Tuning a minibinder against a putative pre-16S rRNA nuclease

The starting design is a 63-residue minibinder that rests its second and third helices on a mostly helical patch of its target, a putative pre-16S rRNA nuclease from Bacteroidota, or possibly one domain of it.

Target sequence: MGRVLAIDYGQKRVGIAVSDLLHISANGLTTLSVNEVFPFLEKYLVQENVESIVVGFPRQMNGKESESMKYIRPFVTKLSLKFPQIELIYEDERFTSVLAHKTMLEGGLKKKDRQNKALVDKISATIILQSYLESVRYKNNRNT

Starting design: PSEAEARAIIERAEREFARIDDYDEAERLLISVLKANPDFTDDDIINLHLAFHRWYKAWEARQ

Predicted starting complex, target first:
């Protein structure tokens, strides 16, 4: 098995998380600017065994698509063209960035806004990945 | 806290989440744990949010 990456793609910043080889745990990897993402992936996918990439699909609480989908769709198209060997998976996520931002603000804000935003993005990517890993585990248990 | 202490704090928080049926109460617990542990590393903060997210998924399924 290869690792699973998760990407929380935003207009300016991109949070990245990675799984272990056994698909048990999600770990925050990094936060990148949008222009760093493809150089990073080109290097990382050569160095590490990655089988799939999960892209967060943010929805409003009413199930409608978030405005950020206008940035996510072109990103996913480019990703599929550049890395056709990597399976792309959408994970429905709601509220993850808003929750992380609220809890960081109320619970223990770091001094620099950039540090807080980067951590929020990593939290969000990690939650997206863990949610995916658990959904696959749940489906497998139903089929056994 | 040390790495081991942080794990123990997060594990206790997850057990306490499991006793809670109200979303706002669970969110307040998450915030209170963060407030009580200002020296949590980024990984500790992430792991605490993962523990809350496991509770949230179970709570959401019951709604």
């Amino acid at each position: 098995m290869g690792r699973v990456l998760a990407i929380d793609y935003g207009q300016k910043r991109v949070g990245i998380a990675v799984s272990d080889l056994l698909h048990i745990s999600a770990n925050g990897l990094t936060t990148l600017s949008v222009n760093e993402v493809f150089p990073f992936l080109e290097k990382y996918l050569v160095q590490e065994n990655v089988e799939s990439i999960v892209v967060g699909f943010p929805r409003q609480m009413n199930g409608k698509e978030s405005e950020s989908m206008k940035y996510i769709r072109p990103f996913v198209t480019k990703l599929s063209l550049k890395f056709p060997q990597i399976e792309l998976i959408y994970e429905d996520e709601r509220f993850t960035s808003v929750l992380a931002h609220k809890t960081m603000l109320e619970g223990g804000l770091k001094k620099k806004d950039r540090q807080n935003k980067a951590l929020v993005d990593k939290i969000s990517a990690t939650i997206i990945l863990q949610s995916y890993l658990e959904s696959v585990r749940y489906k497998n248990n139903r089929n056994t | 806290p040390s790495e081991a202490e942080a794990r123990a704090i997060i594990e206790r928080a997850e057990r306490e989440f499991a006793r809670i049926d109200d979303y706002d109460e669970a969110e307040r617990l998450l915030i209170s744990v963060l407030k009580a542990n200002p020296d949590f590393t980024d990984d500790d903060i992430i792991n605490l949010h993962l523990a809350f997210h496991r509770w949230y998924k179970a709570w959401e399924a019951r709604q």

Binder helix 2 runs along the target from F95 to G107, with E27 forming a salt bridge to K102. Helix 3 covers target L119, I123, T126, I127 and Q130, and its H49 hydrogen-bonds to T103. Residues numbered above 63 are the target's, and the rest are the binder's unless marked otherwise.

All structures and binding outcomes here are computed, not measured. Each candidate is compared with the parent sequence, the best design up to that point.

1. Does L50→K disrupt the binder's association with the target? Prediction: No, it promotes association. Like leucine, lysine lies against target T126, I127 and Q130, but it adds hydrogen bonds to Q130 and the backbone of target A26. A greasy stem with a polar tip seems to suit this partly polar spot. The candidate becomes the parent.

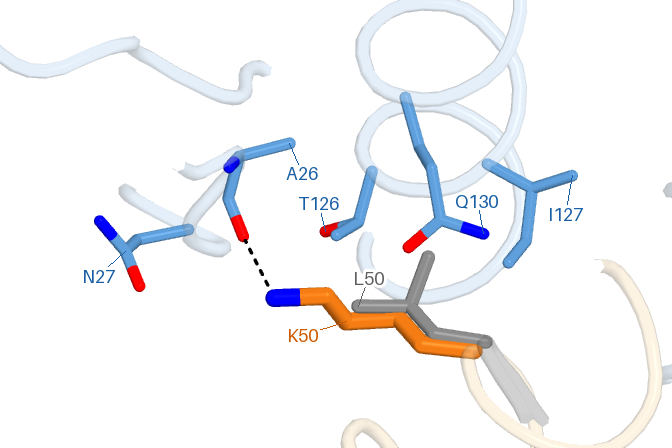
L50→K beside target A26, T126, I127 and Q130, with the old side chain gray, the new one orange and the target's residues blue. Each close-up shows one of several predicted models, with close polar atoms joined by dashes; some don't hold up in repeat predictions, and the text doesn't count them.

2. Would you expect D44→N to loosen the binder's hold? Prediction: No, the hold is about the same. Neither residue makes lasting contact with the target from this spot on helix 3, so the charge probably matters little. The parent stays.

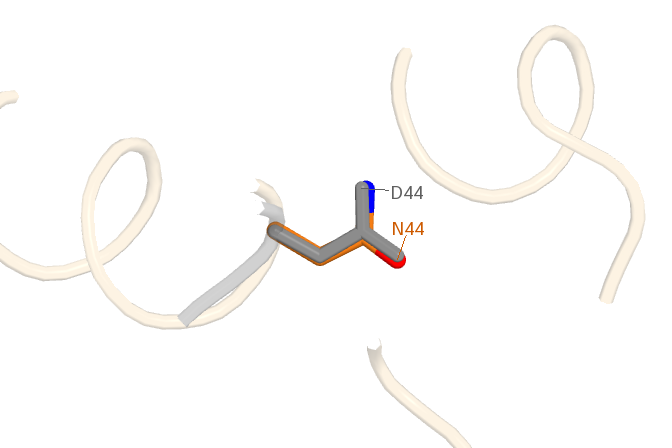
D44→N, with no target residue near enough to draw.

3. Could Y23→K/I31→V/H49→F boost binding? Prediction: Yes, it likely does. Phenylalanine gives up histidine's bond to target T103, keeps I123 and adds F95, A100 and M104, plausibly filling a hydrophobic hollow. V31 retains isoleucine's contacts, while K23 lets go of F95. Elsewhere, H53 gains a hydrogen bond to E93 and the E27–K102 bridge opens. No substitution can take sole credit, and all three carry forward.

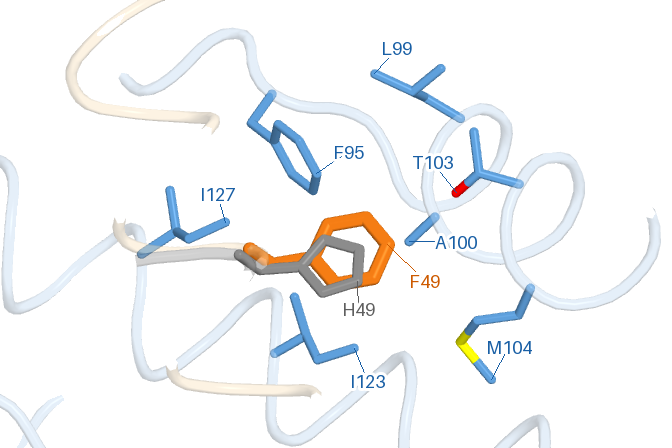
H49→F among target F95, A100, T103, M104 and I123.

4. Is I45→E/F52→W expected to keep, gain or lose binding? Prediction: It likely loses a great deal. Glutamate bridges to target K110 but leaves L109, while the bulkier tryptophan trades L99 for V98. F49 also loses F95 and M104. The new charge pair apparently cannot pay for the disturbed packing, and the pair is dropped.

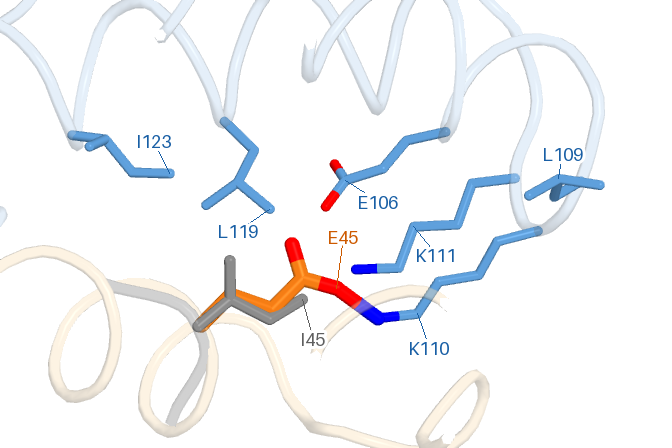
I45→E near target L109, K110 and L119.

5. Is binding enhanced by K50→R? Prediction: No, it is greatly diminished. Arginine hydrogen-bonds to target Q130 but misses the backbone of target A26, and the R54–Q130 bond and H53's packing against E93 disappear. The charge is unchanged, so the broader tip may be unsettling its neighbours. Lysine stays.

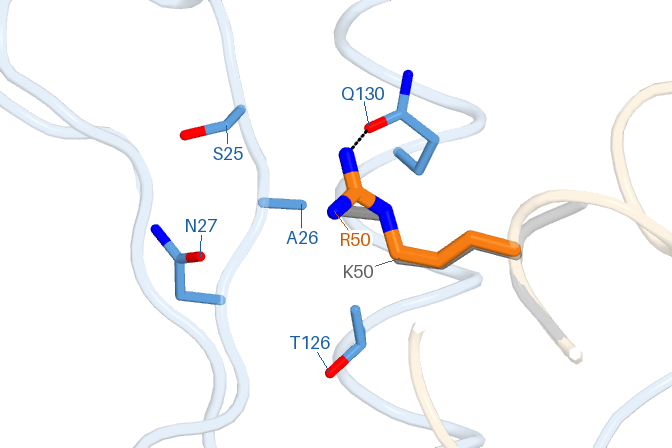
K50→R beside target A26, T126 and Q130.

6. Is E27→D/D42→V a stronger or weaker binder than the parent sequence? Prediction: Much weaker, with no reliably placed complex. In the parent, E27 touches target L99 and D42 pairs with K111. Aspartate has less reach and valine cannot form a salt bridge, so either could be responsible. Neither is kept.

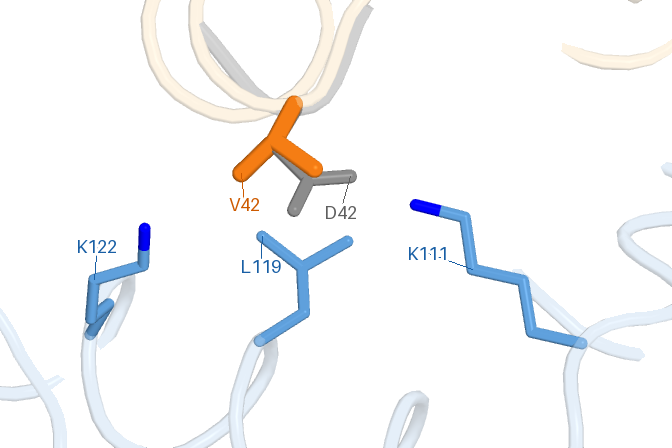
D42→V near target K111, L119 and K122, with the variant laid onto the parent's pose.

7. Does F49→W/K50→R disrupt association? Prediction: Yes, severely. Tryptophan swaps target F95 and M104 for L99 and T103. Arginine reaches the backbone of target A26 this time, so that bond is evidently not enough. As in candidate 5, H53 leaves E93 and R54 loses its bond to Q130. The parent stands.

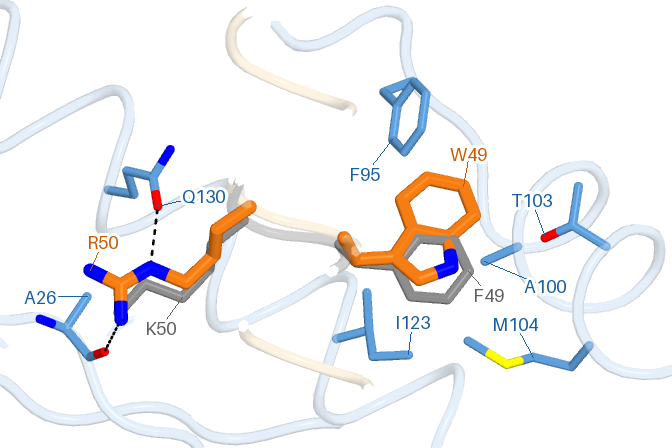
F49→W/K50→R with target A26, F95, T103, M104 and Q130.

8. Would you expect L34→V/F49→W to loosen the hold? Prediction: Yes, it loosens. Valine moves from target T103 to G107 and L109, and the E60–R94 salt bridge is lost. Tryptophan again misses F95 and M104, suggesting it is too large to sit as phenylalanine does, though it is not tested alone. Both are discarded.

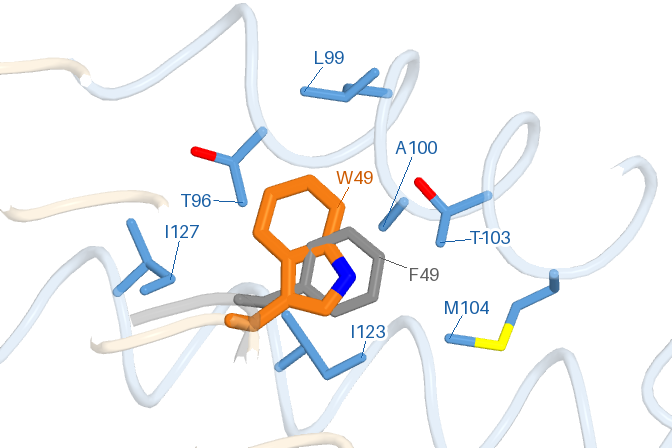
F49→W among target L99, A100, T103, M104 and I123.

9. Could A26→G/F52→Y boost binding? Prediction: Yes, a gain is likely. Binder position 26 has no stable target contact before or after, and tyrosine keeps L99 while releasing F95. The local contacts do not explain the gain. Farther off, E27 regains its bridge to K102 and R54 forms one with E134, although E60–R94 is lost. This becomes the parent sequence.

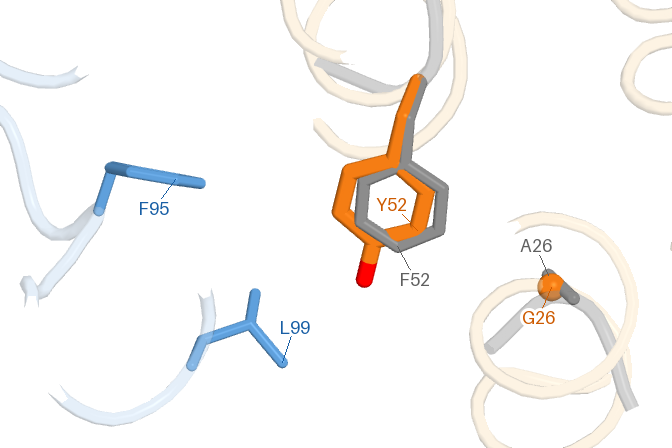
A26→G/F52→Y in the binder, with target F95 and L99.

10. Should K35→N/D42→S/R54→K keep, gain or lose binding? Prediction: A large loss is likely. N35 still touches target G107 but without the backbone hydrogen bond. Serine forfeits the K111 bridge and only grazes L119, while K54 no longer bonds to Q130 or E134. Losing several polar anchors together probably explains the result, and none of these is kept.

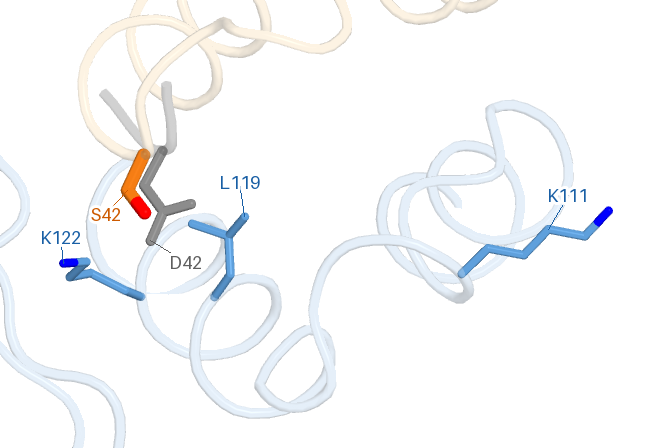
D42→S near target K111, L119 and K122.

11. Is binding enhanced by V31→A? Prediction: No, it is essentially unaltered. Alanine still meets target T103 and E106, as valine and isoleucine did, so bulk seems unimportant here. Valine remains in the parent.

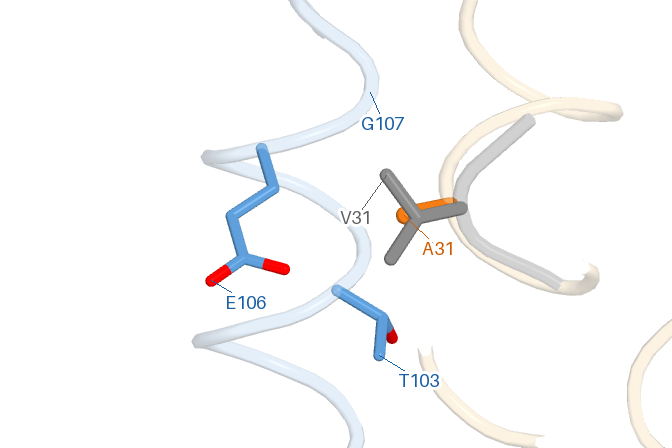
V31→A against target T103, E106 and G107.

12. Is D42→E/F49→H/K50→L stronger or weaker than the parent sequence? Prediction: Far weaker. E42 bridges to both target K111 and K122, but the other substitutions restore starting residues. Histidine regains T103 at the cost of F95, A100 and M104, and leucine cannot reproduce lysine's bond to target A26. The reversions are the likelier cause, and the candidate is dropped.

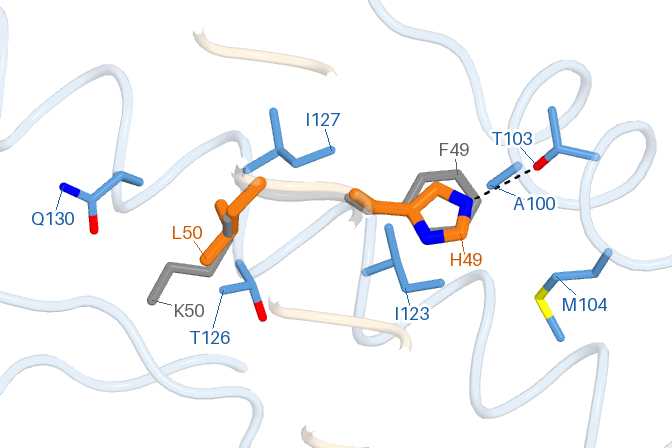
F49→H/K50→L with target A100, T103, M104, I123, T126 and Q130.

13. Does K35→N/K50→E disrupt association? Prediction: Yes, badly, and no dependable binding pose emerges. Glutamate cannot donate a hydrogen bond to the backbone of target A26 as lysine does. N35 also accompanied the loss of the G107 bond in candidate 10, so both may contribute. The lysines stay.

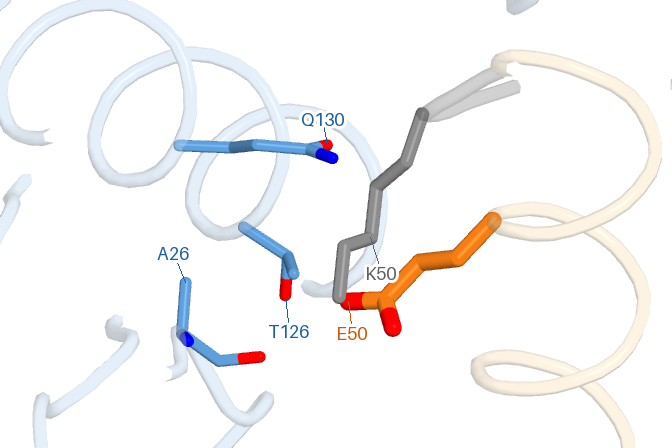
K50→E near target A26, T126 and Q130.

14. Would you expect D42→E/F49→M/R54→Q to loosen the hold? Prediction: Yes, considerably. E42 pairs with target K122 instead of K111. Flexible methionine keeps A100 and I123 but misses F95 and M104. Glutamine offers E134 only a neutral hydrogen bond and leaves Q130. Thinner packing and the lost charge pair are plausible causes, and the parent is unchanged.

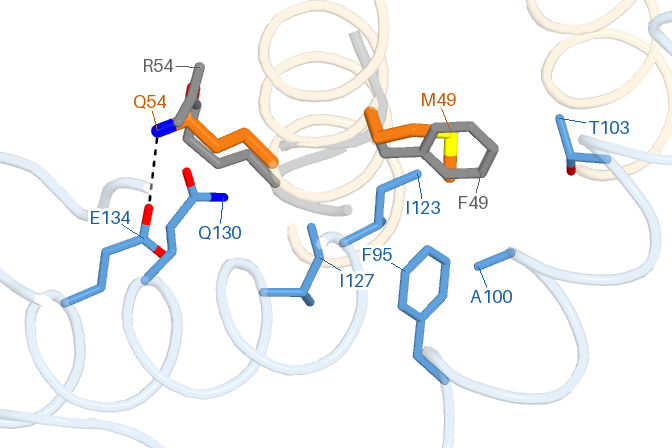
F49→M/R54→Q with target F95, A100, I123, Q130 and E134.

15. Could K35→R boost binding? Prediction: No, binding likely stays level. Arginine preserves the backbone bond to target G107 and adds a hydrogen bond to the backbone of E106, while L34 slips off G107. Either long, basic side chain seems to serve, and lysine is retained.

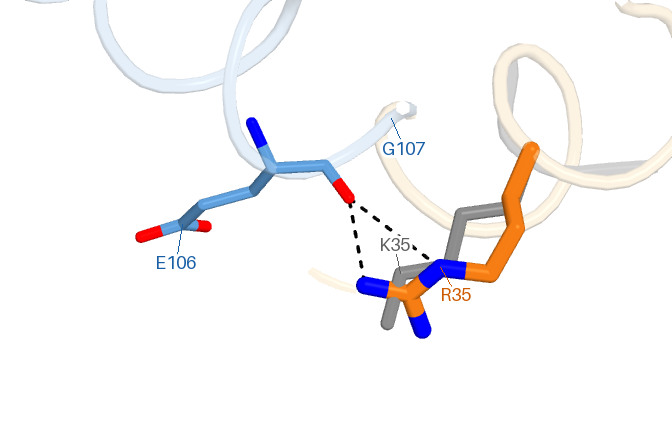
K35→R beside target E106 and G107.

16. Is L30→D/L34→F expected to keep, gain or lose binding? Prediction: It likely loses heavily, and the binder finds no convincing position. The parent's leucines cover target T103, M104 and G107. Aspartate may bury a charge there, and phenylalanine may crowd the surface. Both leucines are kept.

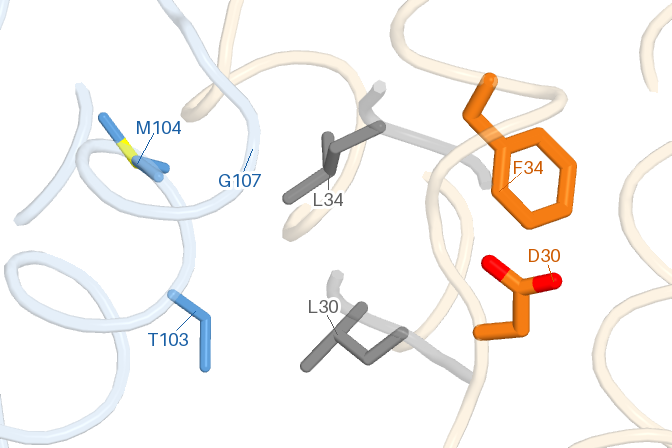
L30→D/L34→F by target T103, M104 and G107, with the variant laid onto the parent's pose.

17. Is binding enhanced by D42→E? Prediction: No, it is about the same. The longer acid keeps target L119 and moves its salt bridge from K111 to K122. This points to the accompanying substitutions as the trouble in candidates 12 and 14. Aspartate stays.

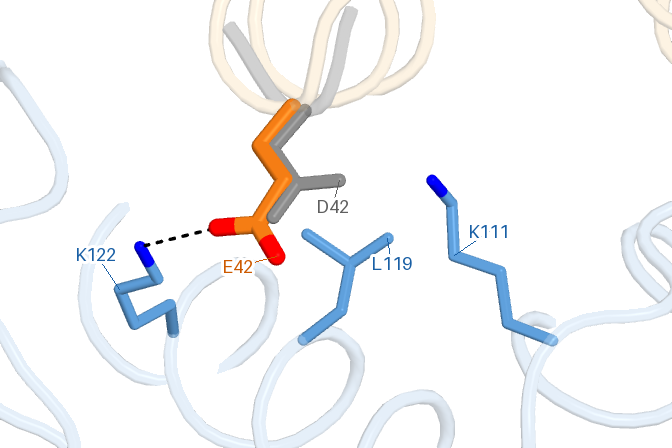
D42→E near target K111, L119 and K122.

The best design overall is candidate 9, which carries Y23→K/A26→G/I31→V/H49→F/L50→K/F52→Y. Its modelled interface is confident, and it is predicted to bind far better than the starting design.

Final design: PSEAEARAIIERAEREFARIDDKDEGERLLVSVLKANPDFTDDDIINLFKAYHRWYKAWEARQ

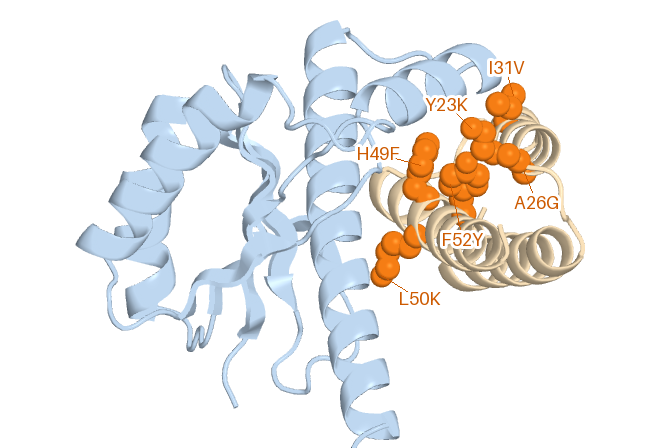
The final complex, with the target pale blue, the binder pale orange and side chains that differ from the start as orange spheres.

The predictions favor a hydrophobic centre ringed by polar anchors. In the binder, that means phenylalanine at 49 against target F95, A100, M104 and I123, supported by L30, L34, I45, I46 and Y52. Lysine at 50, reaching target A26 and Q130, has the clearest support because it was tested alone. Around the rim, the favored design has E27 facing K102, lysine or arginine at 35 beside G107, either acid at 42 near K111 or K122, H53 against E93, and arginine at 54 for Q130 and E134. Position 31 tolerates a small side chain, and 44 can lose its charge.

The clearest thing to avoid is arginine at 50. Tryptophan at 49 or 52, histidine or methionine at 49, acids at 30, 45 or 50, replacing L34, shortening 27 or 35, and removing the acid at 42 or the arginine at 54 also look unfavorable, though that evidence comes from combined substitutions.